Q: The target is a bacterial glutaredoxin domain-containing protein: MIKSDSKVLIYSTSWCGPCSNAKRLLKEKGIMYVEIDIEEKGMSRGDLFNITGGRTVPQIVVDGETIGGYDNLTDLDSNGLLIS

The starting design is a 93-residue minibinder: SNLTPEEAIAEINAEIERAGRALARRRGLTRRLLAASPRLAERFAAELRRELRPRVARRLVAFMEANGHRFDEDAVDDQISFVDYVVWRLRAQ

Computed backbone of the complex, before any changes:
Amino acid sequence: MIKSDSKVLIYSTSWCGPCSNAKRLLKEKGIMYVEIDIEEKGMSRGDLFNITGGRTVPQIVVDGETIGGYDNLTDLDSNGLLIS
Amino acid sequence: SNLTPEEAIAEINAEIERAGRALARRRGLTRRLLAASPRLAERFAAELRRELRPRVARRLVAFMEANGHRFDEDAVDDQISFVDYVVWRLRAQ
Repeated sequence: MIKSDSKVLIYSTSWCGPCSNAKRLLKEKGIMYVEIDIEEKGMSRGDLFNITGGRTVPQIVVDGETIGGYDNLTDLDSNGLLIS
Repeated sequence: SNLTPEEAIAEINAEIERAGRALARRRGLTRRLLAASPRLAERFAAELRRELRPRVARRLVAFMEANGHRFDEDAVDDQISFVDYVVWRLRAQ
């Protein structure tokens, strides 16, 4: 479950279509998030994997727990678990 | 053509969606079959990624280079992850 007071992080890059989709969905639900552009931060894909368990963006972390990417977020939404 | 970044992504996403539907039809895979078997859905997603990767790479490379960015295999992998969403949709609908 993701609520309006959840601490949401999105690891992203500027050239990432699924990242844009994930951010749009969260904004539409009124859920605040912090974006971490891995290229701006100088993070490698290995660094991303060590933090989140995945090598692609987006990686969405909620209250310290990685939920995965855009498909995982849409699955939560389809079950009514994105609550603002 | 001089697509905006948003238009280019939308076109690539649409291509991935069309390819997903076409592959499901070619394999006789219904929503019920894909929903009932995570293993079948995983194999379908893997086949779809293999089919799409060179096509997506060509389009993304052209777009990135036109905007002053070097080709990046990681960017292709990020975009290809949209297959997971497409497979999720095919199983849900």

How does it sit on the target?

A: Every structure and effect here is predicted, and none is measured. The binder's fourth helix runs from target Arg45 and Val57, past Gly17 and Pro18, to the target helix bearing Tyr70 and Thr74. Its third helix and the following loop gather around target Trp15, while its first helix touches Gly17.

Q: What happens in the first round, with binder Val61 to Arg and His69 to Ala?

A: The pair is predicted to be beneficial and becomes the parent, the design that further mutations build on. Position 61 has no lasting target contact either way. Ala69 gives up histidine's hydrogen bond to target Trp15 but still rests against it. These contacts do not explain the gain.

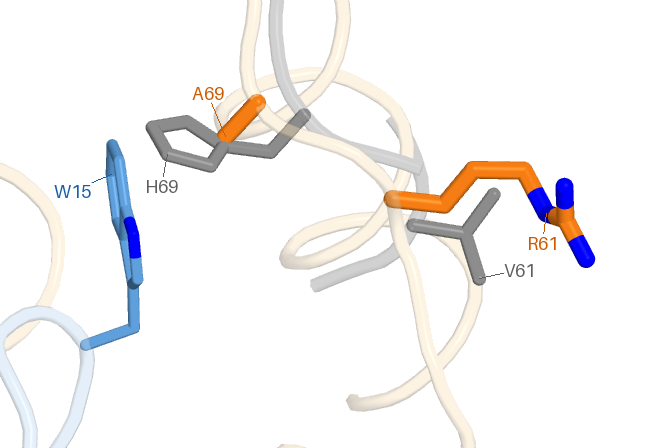
His69 to Ala and Val61 to Arg with target Trp15, showing old side chains in gray, new ones in orange and target residues in blue. In every panel, a dashed line is a polar contact in that particular model; the discussion ignores those that don't recur across predictions.

Q: What about Asn13 to Asp with Trp88 to Phe?

A: This is expected to reduce affinity, so the parent stays. Binder Asp13 gains a hydrogen bond to target Asn21, but Phe88 loses one to target Asp75, along with contact to Ser78. Phenylalanine lacks tryptophan's ring NH, which may be the cost, though neither mutation is tested alone.

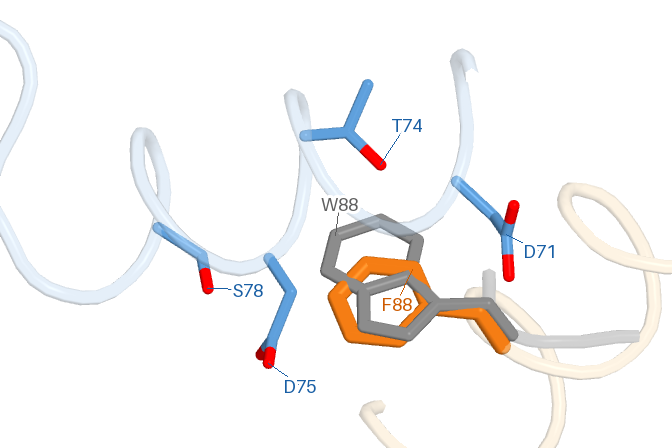
Trp88 to Phe beside target Thr74, Asp75 and Ser78.

Q: And Asp74 to Trp with Tyr85 to Asn?

A: They are predicted to be strongly deleterious, leaving no reliable binding pose. In the parent, Asp74 forms salt bridges with target Arg45 and Arg55, and Tyr85 lies against target Tyr70 and Thr74. Losing the charge, the ring or both could be responsible.

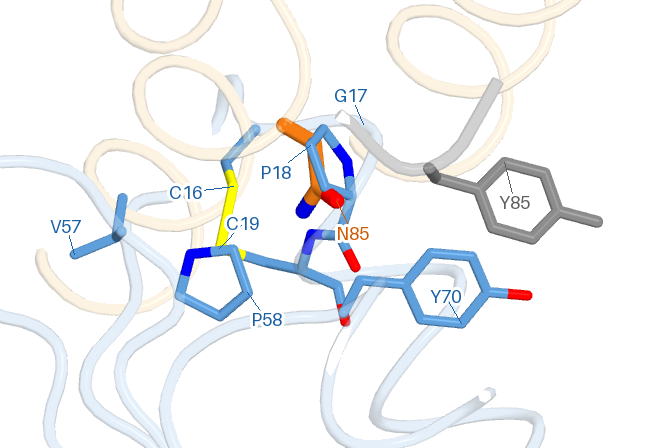
Tyr85 to Asn, overlaid on the parent's pose, with target Pro18, Val57 and Tyr70.

Q: How do Asn67 to Arg and Asp77 to Glu fare?

A: The prediction is neutral, and neither is kept. Binder Arg67 leans on target Trp15 as asparagine does, and position 77 still only grazes target Thr56. Binder Ile9 loses contact with target Cys16, at no evident net cost.

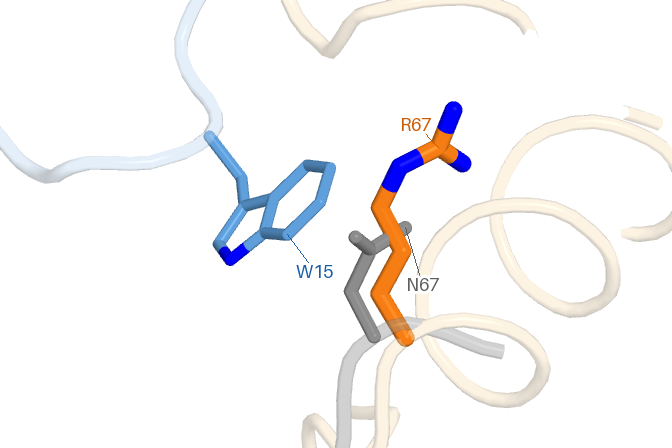
Asn67 to Arg beside target Trp15.

Q: What if Gln79 and Phe82 both go to Val?

A: Affinity is expected to fall sharply. Binder Gln79 hydrogen-bonds to the backbone of target Gly17, which a valine side chain cannot do. Val82 keeps contact with target Pro18 but no longer reaches Tyr70. Both shorter side chains plausibly loosen the middle of the interface.

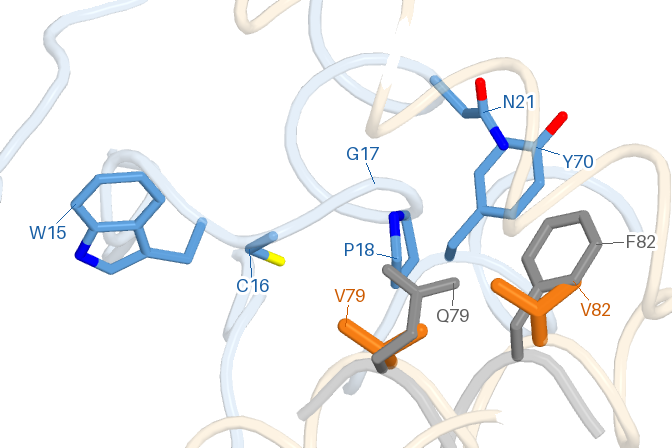
Gln79 to Val and Phe82 to Val with target Gly17, Pro18 and Tyr70.

Q: And Phe63 to Tyr with Asp78 to Trp?

A: This round is predicted to be strongly deleterious, and the binder cannot be placed with confidence. The parent's Phe63 touches target Trp15, while its Asp78 pairs with target Arg45 and hydrogen-bonds to the Val57 backbone. A bulky, uncharged ring probably suits that polar site poorly, although Tyr63 may contribute.

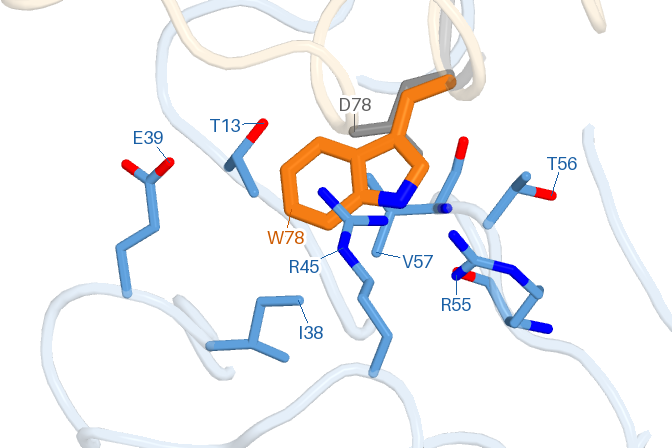
Asp78 to Trp, overlaid on the parent's pose, with target Arg45, Thr56 and Val57.

Q: What about Phe63 to Arg with Asp78 to Glu?

A: These too are expected to reduce affinity greatly, with no dependable pose. Glutamate keeps the charge but is one carbon longer, so it may fit badly between target Arg45 and Val57. Placing arginine near target Trp15 could also be responsible.

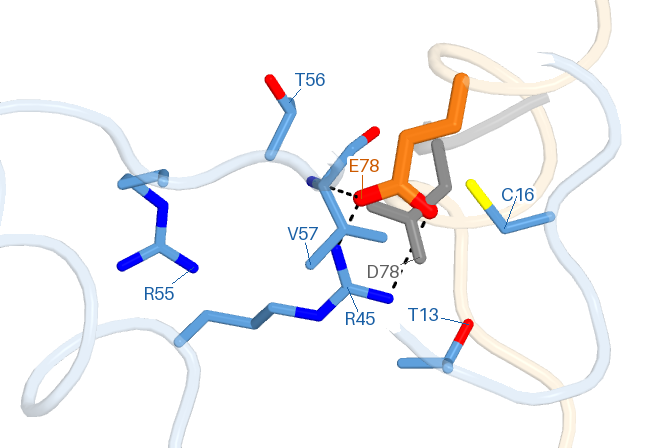
Asp78 to Glu with target Arg45, Thr56 and Val57.

Q: What does Ile9 to Trp do?

A: It is predicted to be strongly beneficial and gives the new parent. From the first helix, isoleucine touches target Cys16 and Gly17, and tryptophan extends that contact to Trp15. The broad ring presumably covers this patch better, even though binder Phe82 loses contact with target Pro18.

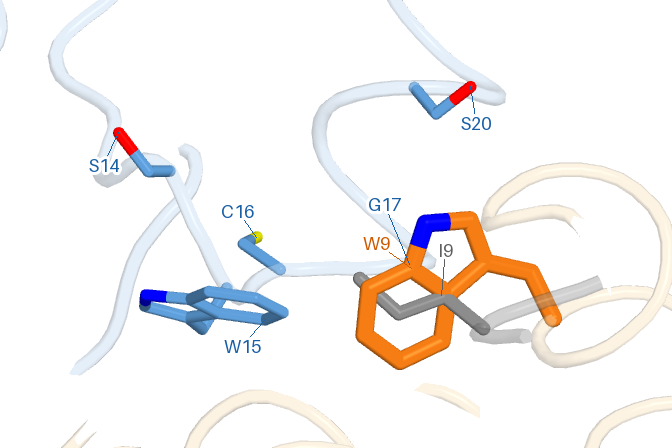
Ile9 to Trp beside target Trp15, Cys16 and Gly17.

Q: And Trp9 to Phe?

A: That is predicted to be neutral, so Trp9 stays. Phenylalanine meets the same target residues, Trp15, Cys16 and Gly17, suggesting that an aromatic surface is what counts in this parent.

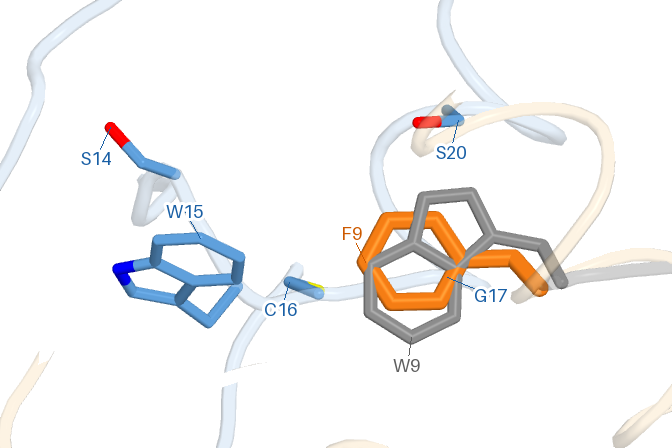
Trp9 to Phe beside target Trp15, Cys16 and Gly17.

Q: How does Tyr85 to Val fare?

A: It is expected to reduce affinity. The binder's tyrosine spans target Tyr70, Asp71 and Thr74, whereas valine misses Thr74. A short, branched side chain seems to cover too little of this target helix.

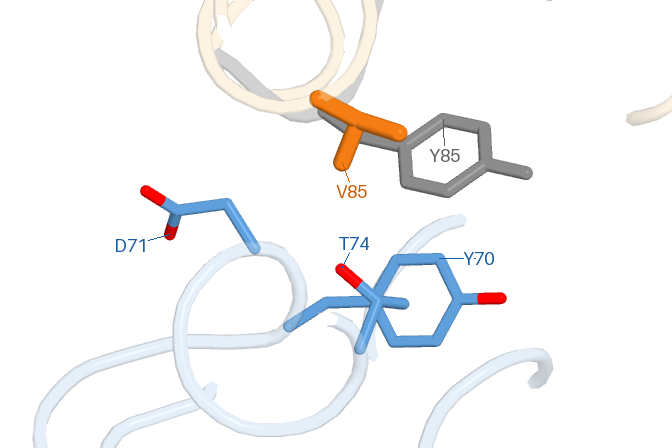
Tyr85 to Val with target Tyr70, Asp71 and Thr74.

Q: And Tyr85 to Gly?

A: Glycine is predicted to be strongly deleterious. Only a faint contact with target Asp71 remains, and binder Trp88 also stops resting on target Thr74 and Asp75. The decline from tyrosine to valine to glycine suggests that size matters here, and glycine may also destabilize the fourth helix.

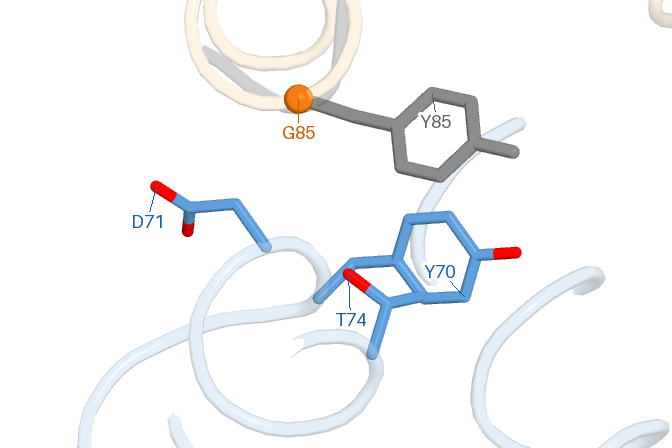
Tyr85 to Gly with target Tyr70, Asp71 and Thr74.

Q: What about Asp84 to Leu?

A: A large reduction in affinity is expected, and no trustworthy pose emerges. Binder Asp84 sits against target Asp71, so removing a like charge might look helpful. The contacts leave this result unexplained.

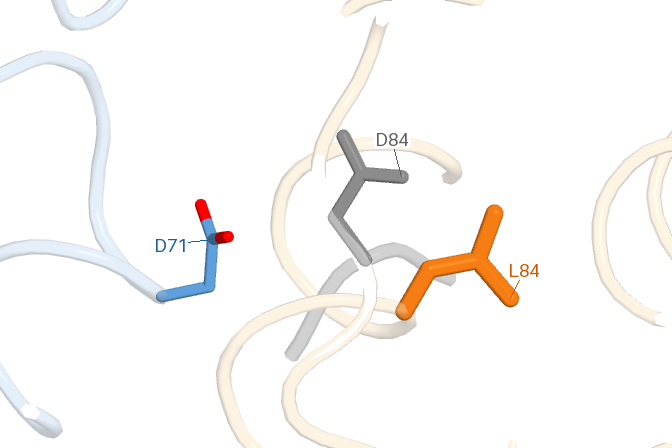
Asp84 to Leu, overlaid on the parent's pose, with target Asp71.

Q: And Asp78 to Tyr with Trp88 to Thr?

A: Together they are predicted to be strongly deleterious, and the binder's placement becomes uncertain. Tyrosine cannot replace the salt bridge to target Arg45, and threonine is probably too small to span target Thr74, Asp75 and Ser78. Their shares of the loss cannot be separated.

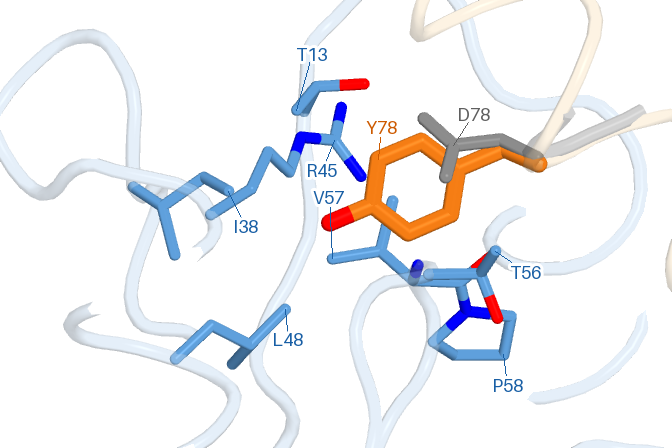
Asp78 to Tyr, overlaid on the parent's pose, with target Arg45, Thr56 and Val57.

Q: What comes of Asn13 to Met with Phe63 to Ala?

A: The pair is expected to enhance affinity and is carried forward. Position 13 still just brushes target Asn21, and Ala63 still touches target Trp15. Binder Pro5 now meets Trp15, while binder Trp9 leaves Trp15 and Cys16 for target Pro18 and a hydrogen bond to the Gly17 backbone. The smaller alanine may let the first helix settle differently, but neither mutation can be credited alone.

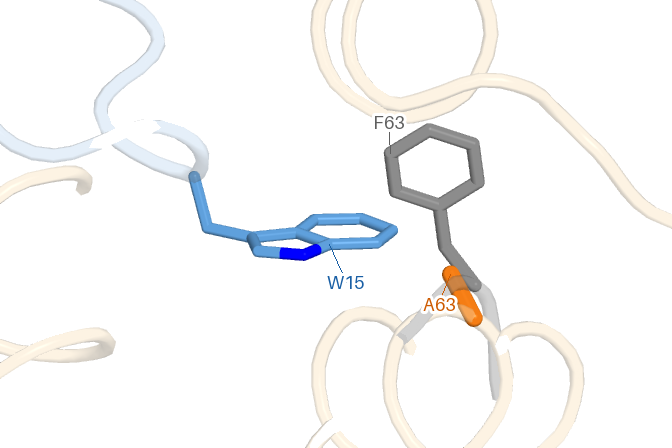
Phe63 to Ala beside target Trp15.

Q: And Leu3 to Met with Asp78 to Ser?

A: The predicted effect is strongly deleterious. Position 3 makes no persistent target contact. Ser78 keeps the contacts with target Val57 but offers Arg45 a hydrogen bond in place of a salt bridge, suggesting that the charge matters. Binder Trp9 also slips back to target Trp15 and Cys16, losing Pro18 and the parent's hydrogen bonds to Gly17 and Asn21.

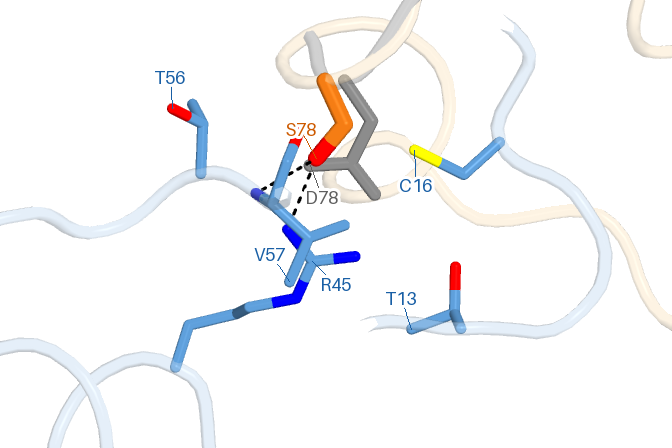
Asp78 to Ser with target Arg45, Thr56 and Val57.

Q: What does Asp77 to Gln do?

A: It is expected to reduce affinity. Either side chain only skims target Thr56, so the local contacts offer no explanation. Binder Trp9 again loses its hold on target Gly17, Pro18 and Asn21, meeting Trp15, Cys16 and Ser20 instead, so the effect may be indirect.

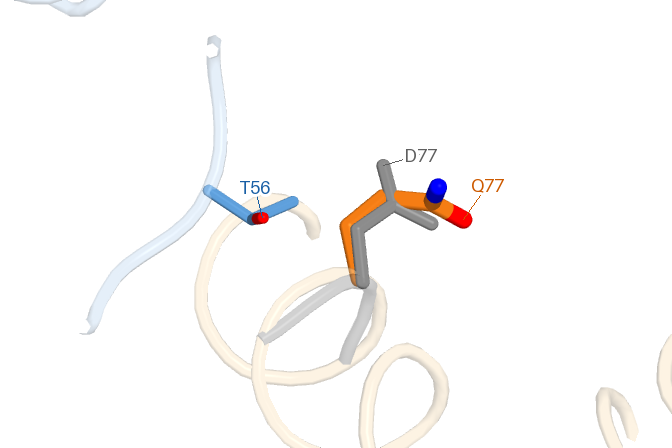
Asp77 to Gln beside target Thr56.

Q: What about binder Ala75 to Asp?

A: It is predicted to be neutral and is not kept. Alanine hardly reaches target Arg45, whereas aspartate forms a salt bridge with it, but binder Asp74 loses its own. The new residue also replaces binder Asp72 as the like charge near target Glu39. The exchanges appear to cancel.

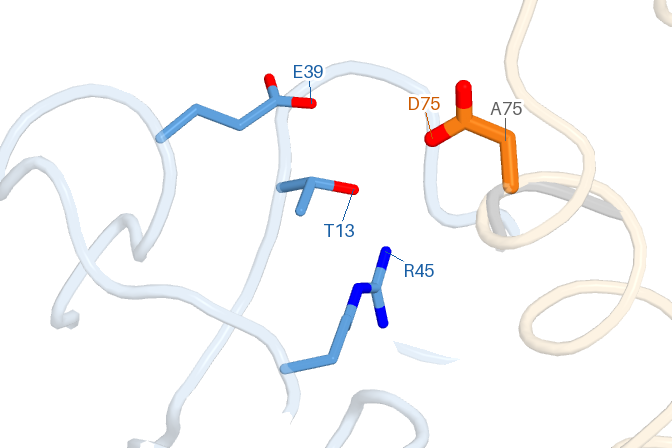
Binder Ala75 to Asp with target Glu39 and Arg45.

Q: And Met64 to Gly?

A: This is expected to reduce affinity greatly. The binder's methionine lies against target Trp15, and glycine loses that contact, although binder Phe71 now touches the ring. Binder Trp9 again gives up target Pro18 and its hydrogen bonds to Gly17 and Asn21. Lost nonpolar contact and a more flexible third helix are both plausible causes.

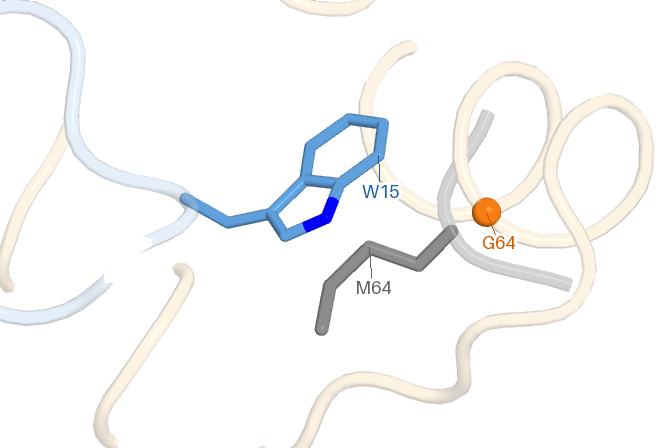
Met64 to Gly beside target Trp15.

Q: Which design ranks best overall?

A: It carries Ile9 to Trp, Asn13 to Met, Val61 to Arg, Phe63 to Ala and His69 to Ala. Together these are predicted to be strongly beneficial relative to the start, and the interface is modelled with confidence.

Its sequence is: SNLTPEEAWAEIMAEIERAGRALARRRGLTRRLLAASPRLAERFAAELRRELRPRVARRLRAAMEANGARFDEDAVDDQISFVDYVVWRLRAQ

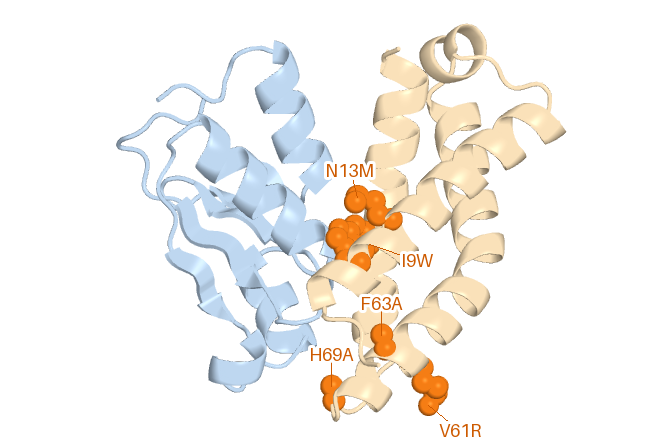
The final complex, with the target in pale blue, the binder in pale orange and side chains that differ from the start as orange spheres.

Q: What does this target want from a binder?

A: The predictions favor an aromatic residue at binder position 9, near target Gly17, and methionine at 64 against target Trp15, while alanine suffices at 63 and 69. On the binder's fourth helix, they favor Asp78 between target Arg45 and Val57, another acid near Arg45, and a large ring at 85. Paired mutations also support Gln79 for backbone hydrogen bonding, and Phe82 and Trp88 along the target helix bearing Tyr70.

They disfavor glycine at 64 or 85, valine at 85, and trading the acids at 77 and 84 for glutamine and leucine respectively. Replacing Asp78 also looks best avoided: every variant lacking it is predicted to fare far worse, though each carries a second mutation.